Engineer: The target is an ImmA/IrrE family metallo-endopeptidase from Lactobacillus, possibly one domain of it: MMDRTFSYLKKLASNLGVTIRYSYKMNNTTPSVYDQYSNQIVLNMNATDMLFQFAHEIAHSLTRESCLLYKTSNIFHSKAEYEANSLAIKILKDFYFKDVEIENRGIDNFMLYYKIPYNFWDLCMTA

The starting antibody Fv is: VH: QVQLQQSGAELVKPGASVKLSCKASGYTFTRHNMNWVRQRPEQGLEWIGWINPGNGNTQYNEKFKGKATLTTDTSSSTAYMQLSRLTSEDSAVYFCARLYNRAYLDYWGQGTLVTVSA VL: DIVMTQSPATLSVTPGDRVSLSCRASQSIVILVHWYQQKSHESPRLLIKYSSKLASGIPSRFSGSGSGSDFTLSINSVEPEDVGVYYCQNTFFLPKTFGAGTKLELK

This is the structural model for those sequences.
């Protein structure tokens, strides 16, 4: 599943024209980043939630409009992060549950698998 | 006011090549990929490919590799598509369209009619 | 290549009708589907982005829904100016395929 999710996200980034720089030298607490000017993700391969971070940075490439707005206020910054997290969760849910019947979809296990923080539980339930 | 102004209609013979243009205004040309879309008579839309004017990178629908070549001139904010080895099946309207957020085509040119006739 | 299947091919309506246009992807594309309207002799116009978000300047009678592989464009009260062809587009996979379109016409 981990290798399959990684391959899935790599293919999605490629289809979107987003380049990826893999970092094996970053501290495991340093977040991955999307640079909108180079259209590149710097992916922290040491992060414990690397796949969630990867999906999140792909989502930032798709919500660039919101990212431009957040330089104007803290409210827009919060909206941009919410949009990116919502889309990232949709991408991961779609892949994780692709062969799972609706009644068997355990959100707690999904969140544990991708190391998604518990404060996103409601978003994971509704996405 | 974003505008994409395309070149005029073309009438060409089989085997020839044409180069279509799409002049952009009202936005930063290098920040948005330019897409090209074909619409043959009484048919739907076909995605041809796109070019990043900032670095020259392209992606093509496999169907159009070897048929279409995408280029840009950043000094004139103009995208180009060359169609080669034309046949009657290439007779169509060709649109340029701006890509926003790597996802959707928010502004379209008016289209260029290409007619390939002996 | 991913196939985008639109139905019906043609929809004949009376002004004021509520209508739904279907678009089905051959594989999941999450919400990376966009809808365009093309009126006679015009260029396509963006209507809906990301399955459900209205594009700027589009009347609120238009709405979109769906996630995964099944998507719907709805018009809650058709106006005469809505006549045209409606296309969905996949942007999750290459090539960025369009559906064959649904033609909306008046009875």

Where is the site?

Analyst: It spans helical target residues around N15, L62, E65 and D94, plus strands and loops around Y34 to N39. Antibody residues are marked HC or LC for heavy or light chain, numbered sequentially along each; unmarked residues are the target's. All structures and binding effects here are computed, with none tested experimentally.

Engineer: What does LC S28L with LC L94M do to binding?

Analyst: It weakens predicted binding. The changes make a small polar CDR-L1 residue hydrophobic and put a more flexible side chain in CDR-L3. Neither the start nor this mutant has a reliable pose, so contacts cannot explain it.

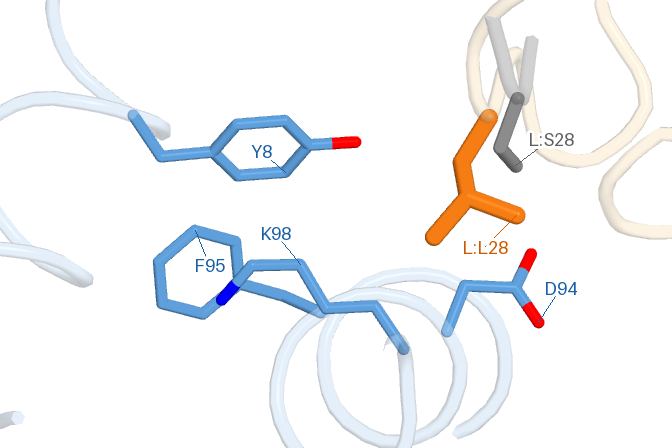
LC S28L near target Y8, D94, F95 and K98, with the old side chain gray, the new one orange and the target blue. Only one of the repeated predictions is pictured each time, with dashes for its possible hydrogen bonds; the text follows the consensus of the predictions, so the two can differ.

Engineer: Does HC R31K with HC Y104V leave the target bound more firmly than the running best does?

Analyst: No, less firmly in the prediction. CDR-H1 keeps its positive charge and CDR-H3 loses an aromatic ring, but the pose is still too uncertain to interpret. The start remains the running best.

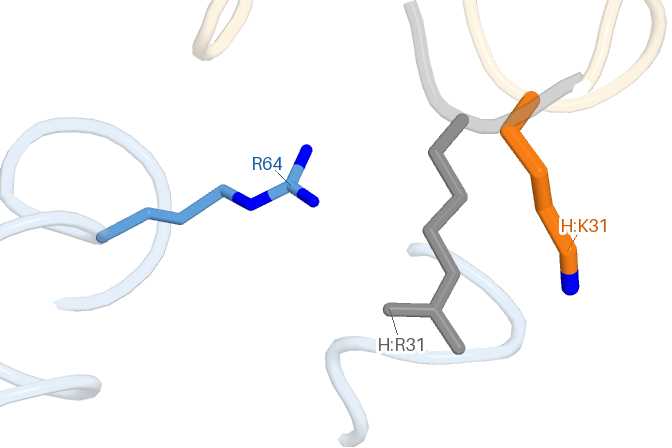
HC R31K near target R64.

Engineer: How does HC G54Y with HC R102N look for binding?

Analyst: Very promising: predicted binding improves greatly, and a credible pose appears. In CDR-H2, HC Y54 rests against Y37 and S38. In CDR-H3, HC N102 hydrogen-bonds to N39 and the backbone of S61. Its short amide both donates and accepts hydrogen bonds, which may suit this polar patch better than arginine. Both changes carry forward, sharing the credit.

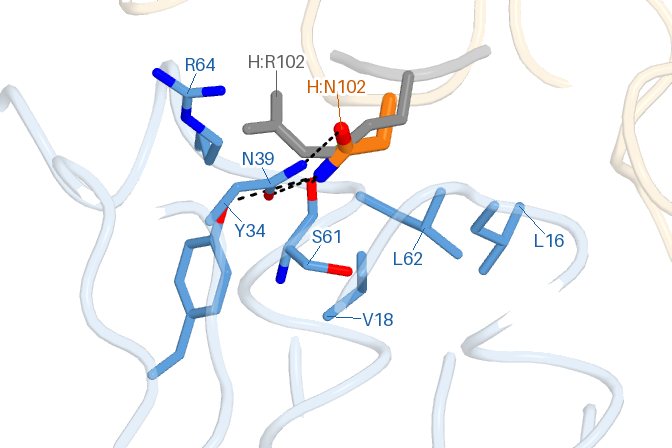
HC R102N among target Y34, N39, S61 and L62.

Engineer: Is the mutant with HC Y104K and LC I31R worse at binding than the running best?

Analyst: Yes, far worse in the model. HC position 104 has no consistent target contact either way. In CDR-L1, LC I31 packs against L87, whereas arginine only grazes S86 and L87. LC V30 gains contact with I91, but HC N101 loses its hydrogen bond to the E65 backbone. A charge may suit that hydrophobic spot poorly, though the lysine could also contribute.

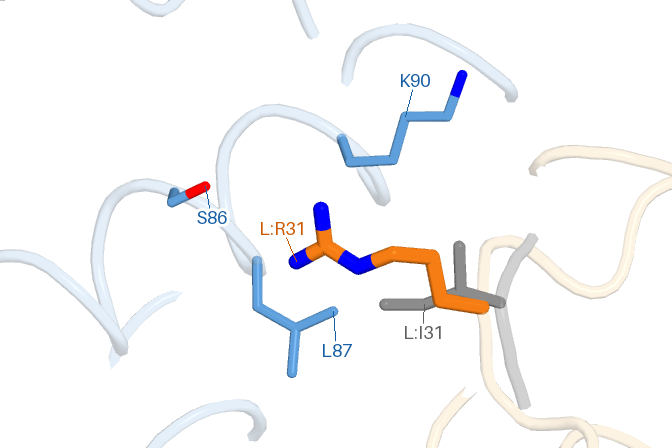
LC I31R beside target S86, L87 and K90.

Engineer: What does HC Y104K with LC V30A do?

Analyst: It weakens predicted binding. LC V30 lies against K90 and D94; alanine keeps D94, adding a backbone hydrogen bond, but loses K90. HC K104 merely brushes L62. Other contacts form with L12 and L62, while HC W50 leaves N15 and HC Y54 leaves S38. Every replacement of HC Y104 so far fares badly, so it might support the loop, but each comes with another change.

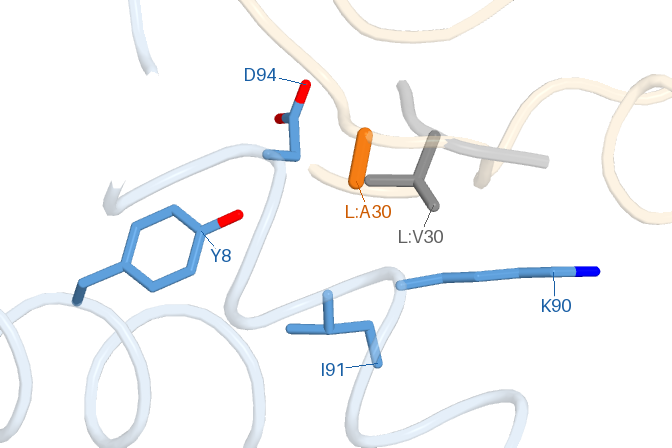
LC V30A near target K90, I91 and D94.

Engineer: Do HC Y100A and LC F93K together hold the target more firmly?

Analyst: Yes, more firmly by prediction, and both carry forward. HC Y100 packs against E65, while alanine has no lasting contact. LC position 93, in CDR-L3, skims N15 either way, and HC W50 loses its N15 contact. These contacts don't explain the gain; removing a bulky ring may let CDR-H3 settle more comfortably.

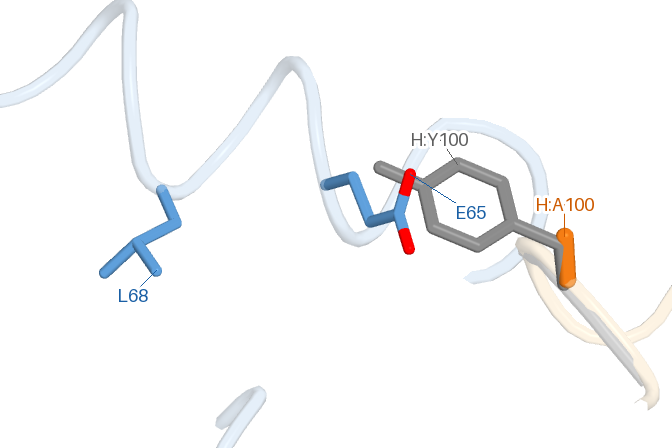
HC Y100A near target E65 and L68.

Engineer: How does HC N101R with LC L94A look?

Analyst: Poor; modeled binding deteriorates. HC N101 lies along L62 to E65, hydrogen-bonding to the backbones of R64 and E65. Arginine keeps the packing but trades the E65 backbone bond for a salt bridge. LC A94 largely loses leucine's packing on N15. LC K53 gains a salt bridge to E83, while HC R31 loses its backbone bond to R64. Exposed charge pairs apparently fail to repay the lost close fit.

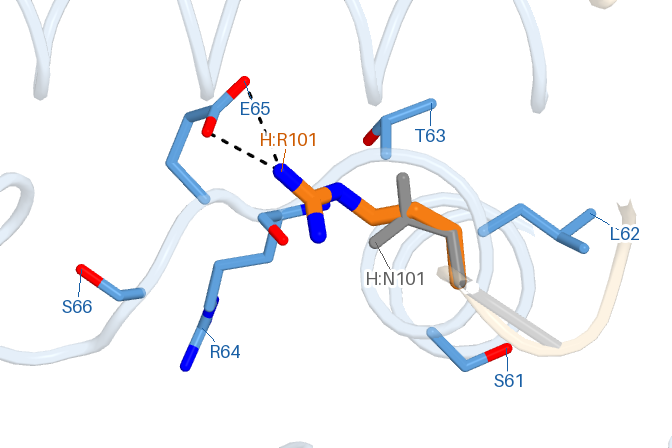
HC N101R along target S61 to S66.

Engineer: Is the mutant with HC R31T and HC Y54F worse than the running best?

Analyst: Yes, it is predicted to be worse. Threonine keeps the backbone hydrogen bond from HC position 31 to R64 but loses arginine's packing on Y37. Phenylalanine, lacking tyrosine's hydroxyl, no longer holds contact with S38. Both losses fall on one target loop, and their costs can't be separated.

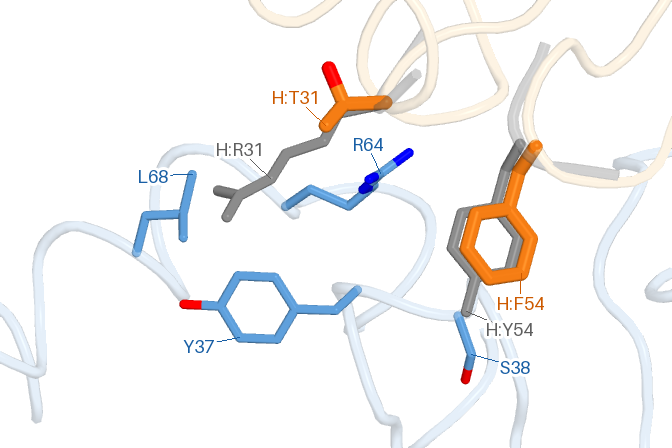
HC R31T and HC Y54F near target Y37, S38 and R64.

Engineer: What does HC R31G with LC L94H do?

Analyst: Nothing notable; predicted binding holds steady, and the running best stays. Glycine gives up the Y37 packing and the R64 bond, while histidine only grazes N15. HC Y54 also leaves S38, and HC N101 leaves L62 and T63. A new hydrogen bond from HC Q59 to the S14 backbone may compensate. Still, losing Y37 and S38 is tolerated here, so that alone hardly explains the previous mutant.

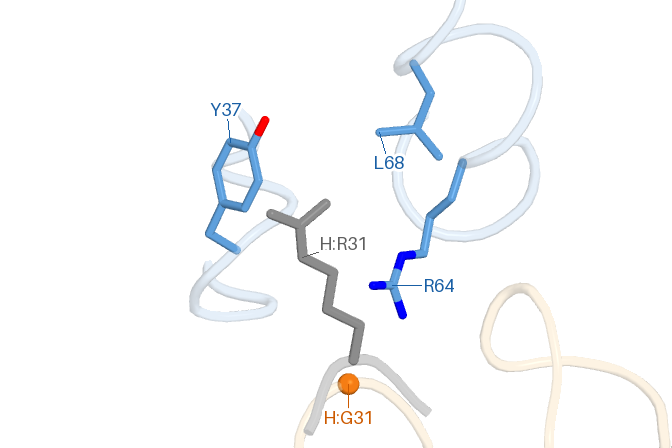
HC R31G near target Y37, R64 and L68.

Engineer: Does LC Y50M with LC K93F give a firmer hold than the running best?

Analyst: Yes, a firmer one is expected, and both carry forward. In CDR-L2, methionine gives up tyrosine's hydrogen bond to the L62 backbone but still packs on L62, where a flexible hydrophobic chain plausibly fits well. LC F93, the original residue restored, touches N15 as lightly as lysine does. LC F92 gains a backbone hydrogen bond to N15, and HC Q59 bonds to the S14 backbone, so the benefit may be indirect.

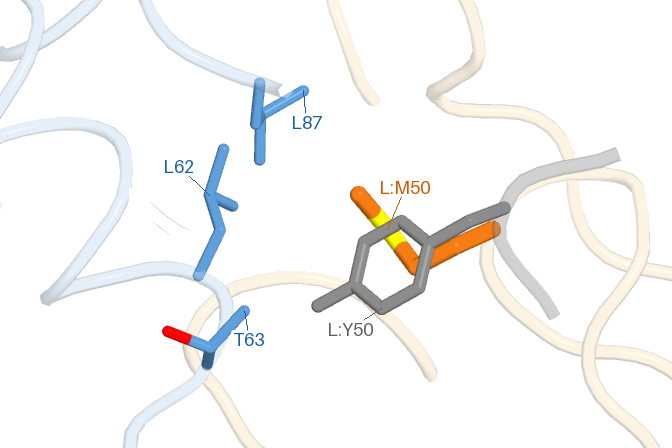
LC Y50M near target L62, T63 and L87.

Engineer: How does LC S28D with LC L94Q look?

Analyst: Poor; computed binding deteriorates. LC S28 hydrogen-bonds to target D94, whereas aspartate puts one negative charge beside another. LC Q94 keeps leucine's packing on N15 and adds a bond to its backbone, while HC N101 stops packing on E65. Charge repulsion is the likeliest cause.

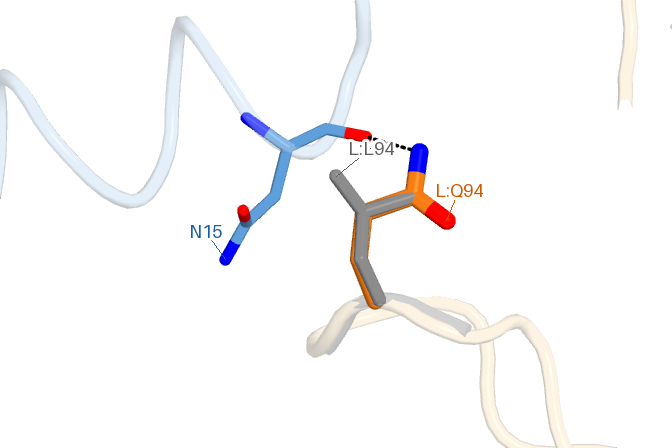
LC L94Q beside target N15.

Engineer: Is the mutant with HC Y54G and HC N102R worse?

Analyst: Yes, worse in the prediction. Both positions revert to their starting residues, and glycine loses S38. HC N102 hydrogen-bonds to Y34, N39 and the S61 backbone; arginine packs on N39 and S61 but keeps only the N39 bond. HC R31 also loses its R64 bond, and HC N101 its hold on E65, suggesting that the longer side chain disturbs its neighbors.

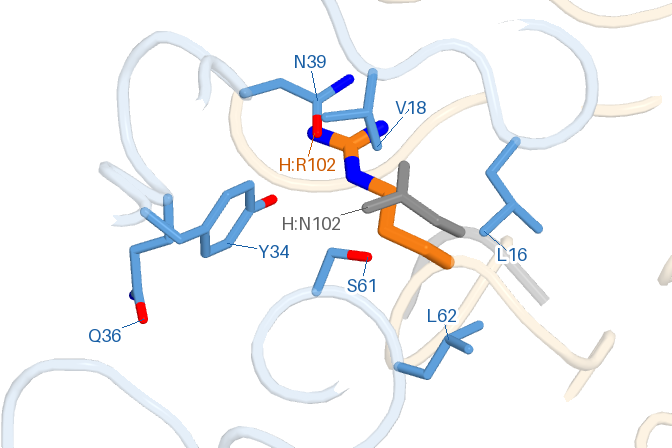
HC N102R among target Y34, N39, S61 and L62.

Engineer: What does HC Y54A with LC I31L do?

Analyst: Nothing notable; predicted binding holds steady, so neither is kept. Alanine loses the S38 contact, and LC position 31 shifts its packing from L87 to K90 while staying hydrophobic. The HC Y54 ring looks dispensable, which hints, without isolating it, that HC N102 matters more in that earlier pair.

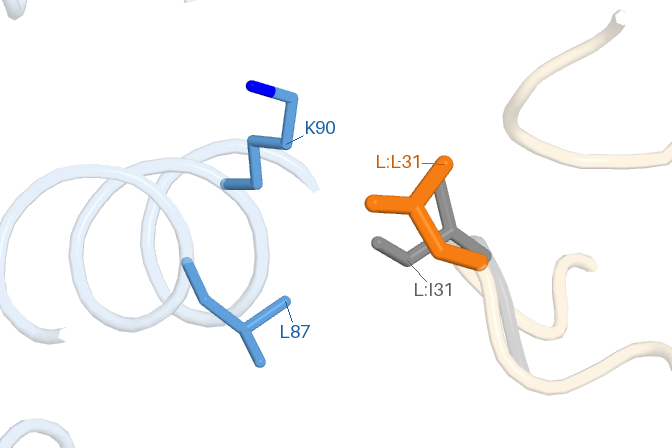
LC I31L near target L87 and K90.

Engineer: Do LC F92L and LC F93T hold the target more firmly?

Analyst: No, about as firmly in the model, and the running best stays. Leucine keeps the packing on L12 but loses Y8 and the backbone bond to N15. Threonine skims N15 just as phenylalanine does, and HC R31 comes close to the similarly charged R64. A smaller hydrophobic residue seems enough against L12.

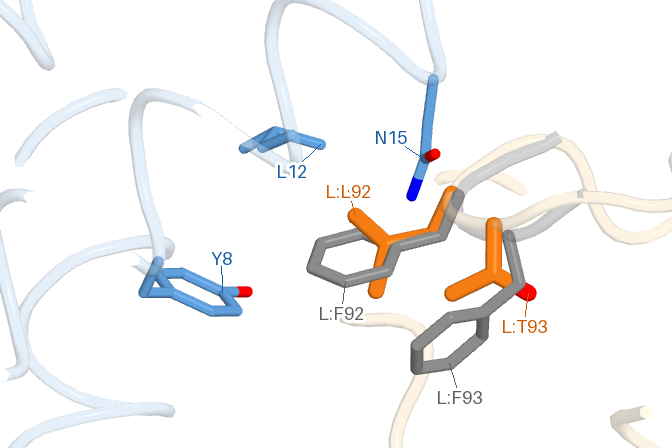
LC F92L and LC F93T near target Y8, L12 and N15.

Engineer: Which design is best overall?

Analyst: The one carrying HC G54Y, HC Y100A, HC R102N and LC Y50M, with a confident modeled interface and far better predicted binding than the start: VH: QVQLQQSGAELVKPGASVKLSCKASGYTFTRHNMNWVRQRPEQGLEWIGWINPYNGNTQYNEKFKGKATLTTDTSSSTAYMQLSRLTSEDSAVYFCARLANNAYLDYWGQGTLVTVSA VL: DIVMTQSPATLSVTPGDRVSLSCRASQSIVILVHWYQQKSHESPRLLIKMSSKLASGIPSRFSGSGSGSDFTLSINSVEPEDVGVYYCQNTFFLPKTFGAGTKLELK

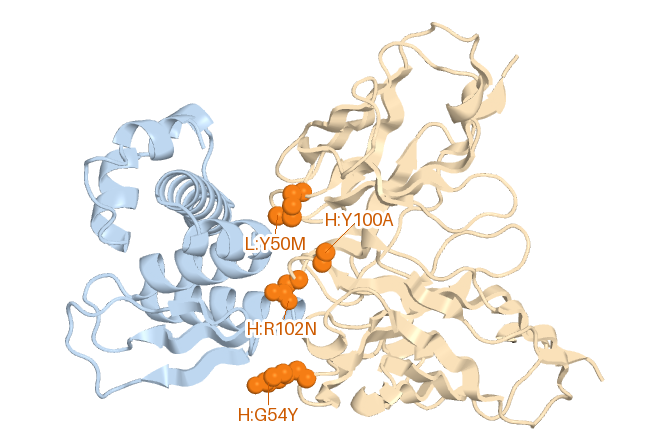
The final complex, with the target pale blue, the binder pale orange and side chains differing from the start as orange spheres.

Engineer: What does this target want from a binder?

Analyst: The predictions favor short amides in CDR-H3: HC N101 bonding to the backbone of R64 and E65, and HC N102 to Y34, N39 and S61. They favor hydrophobic side chains at LC 32 and 50 against L62, LC 30 and 31 along the helix from L87 to D94, and LC 92 against L12. A small hydrogen-bonding residue at LC 28 suits target D94, while HC W50 covers L16 and G17, and LC L94 and LC K96 engage N15. HC 100 can be small, and HC 31, HC 54 and LC 93 tolerate some substitutions.

Since the changes come in pairs, individual blame is inferred. Still, the predictions argue against arginine at HC 101, HC 102 or LC 31, a negative charge facing target D94, and replacing HC Y104.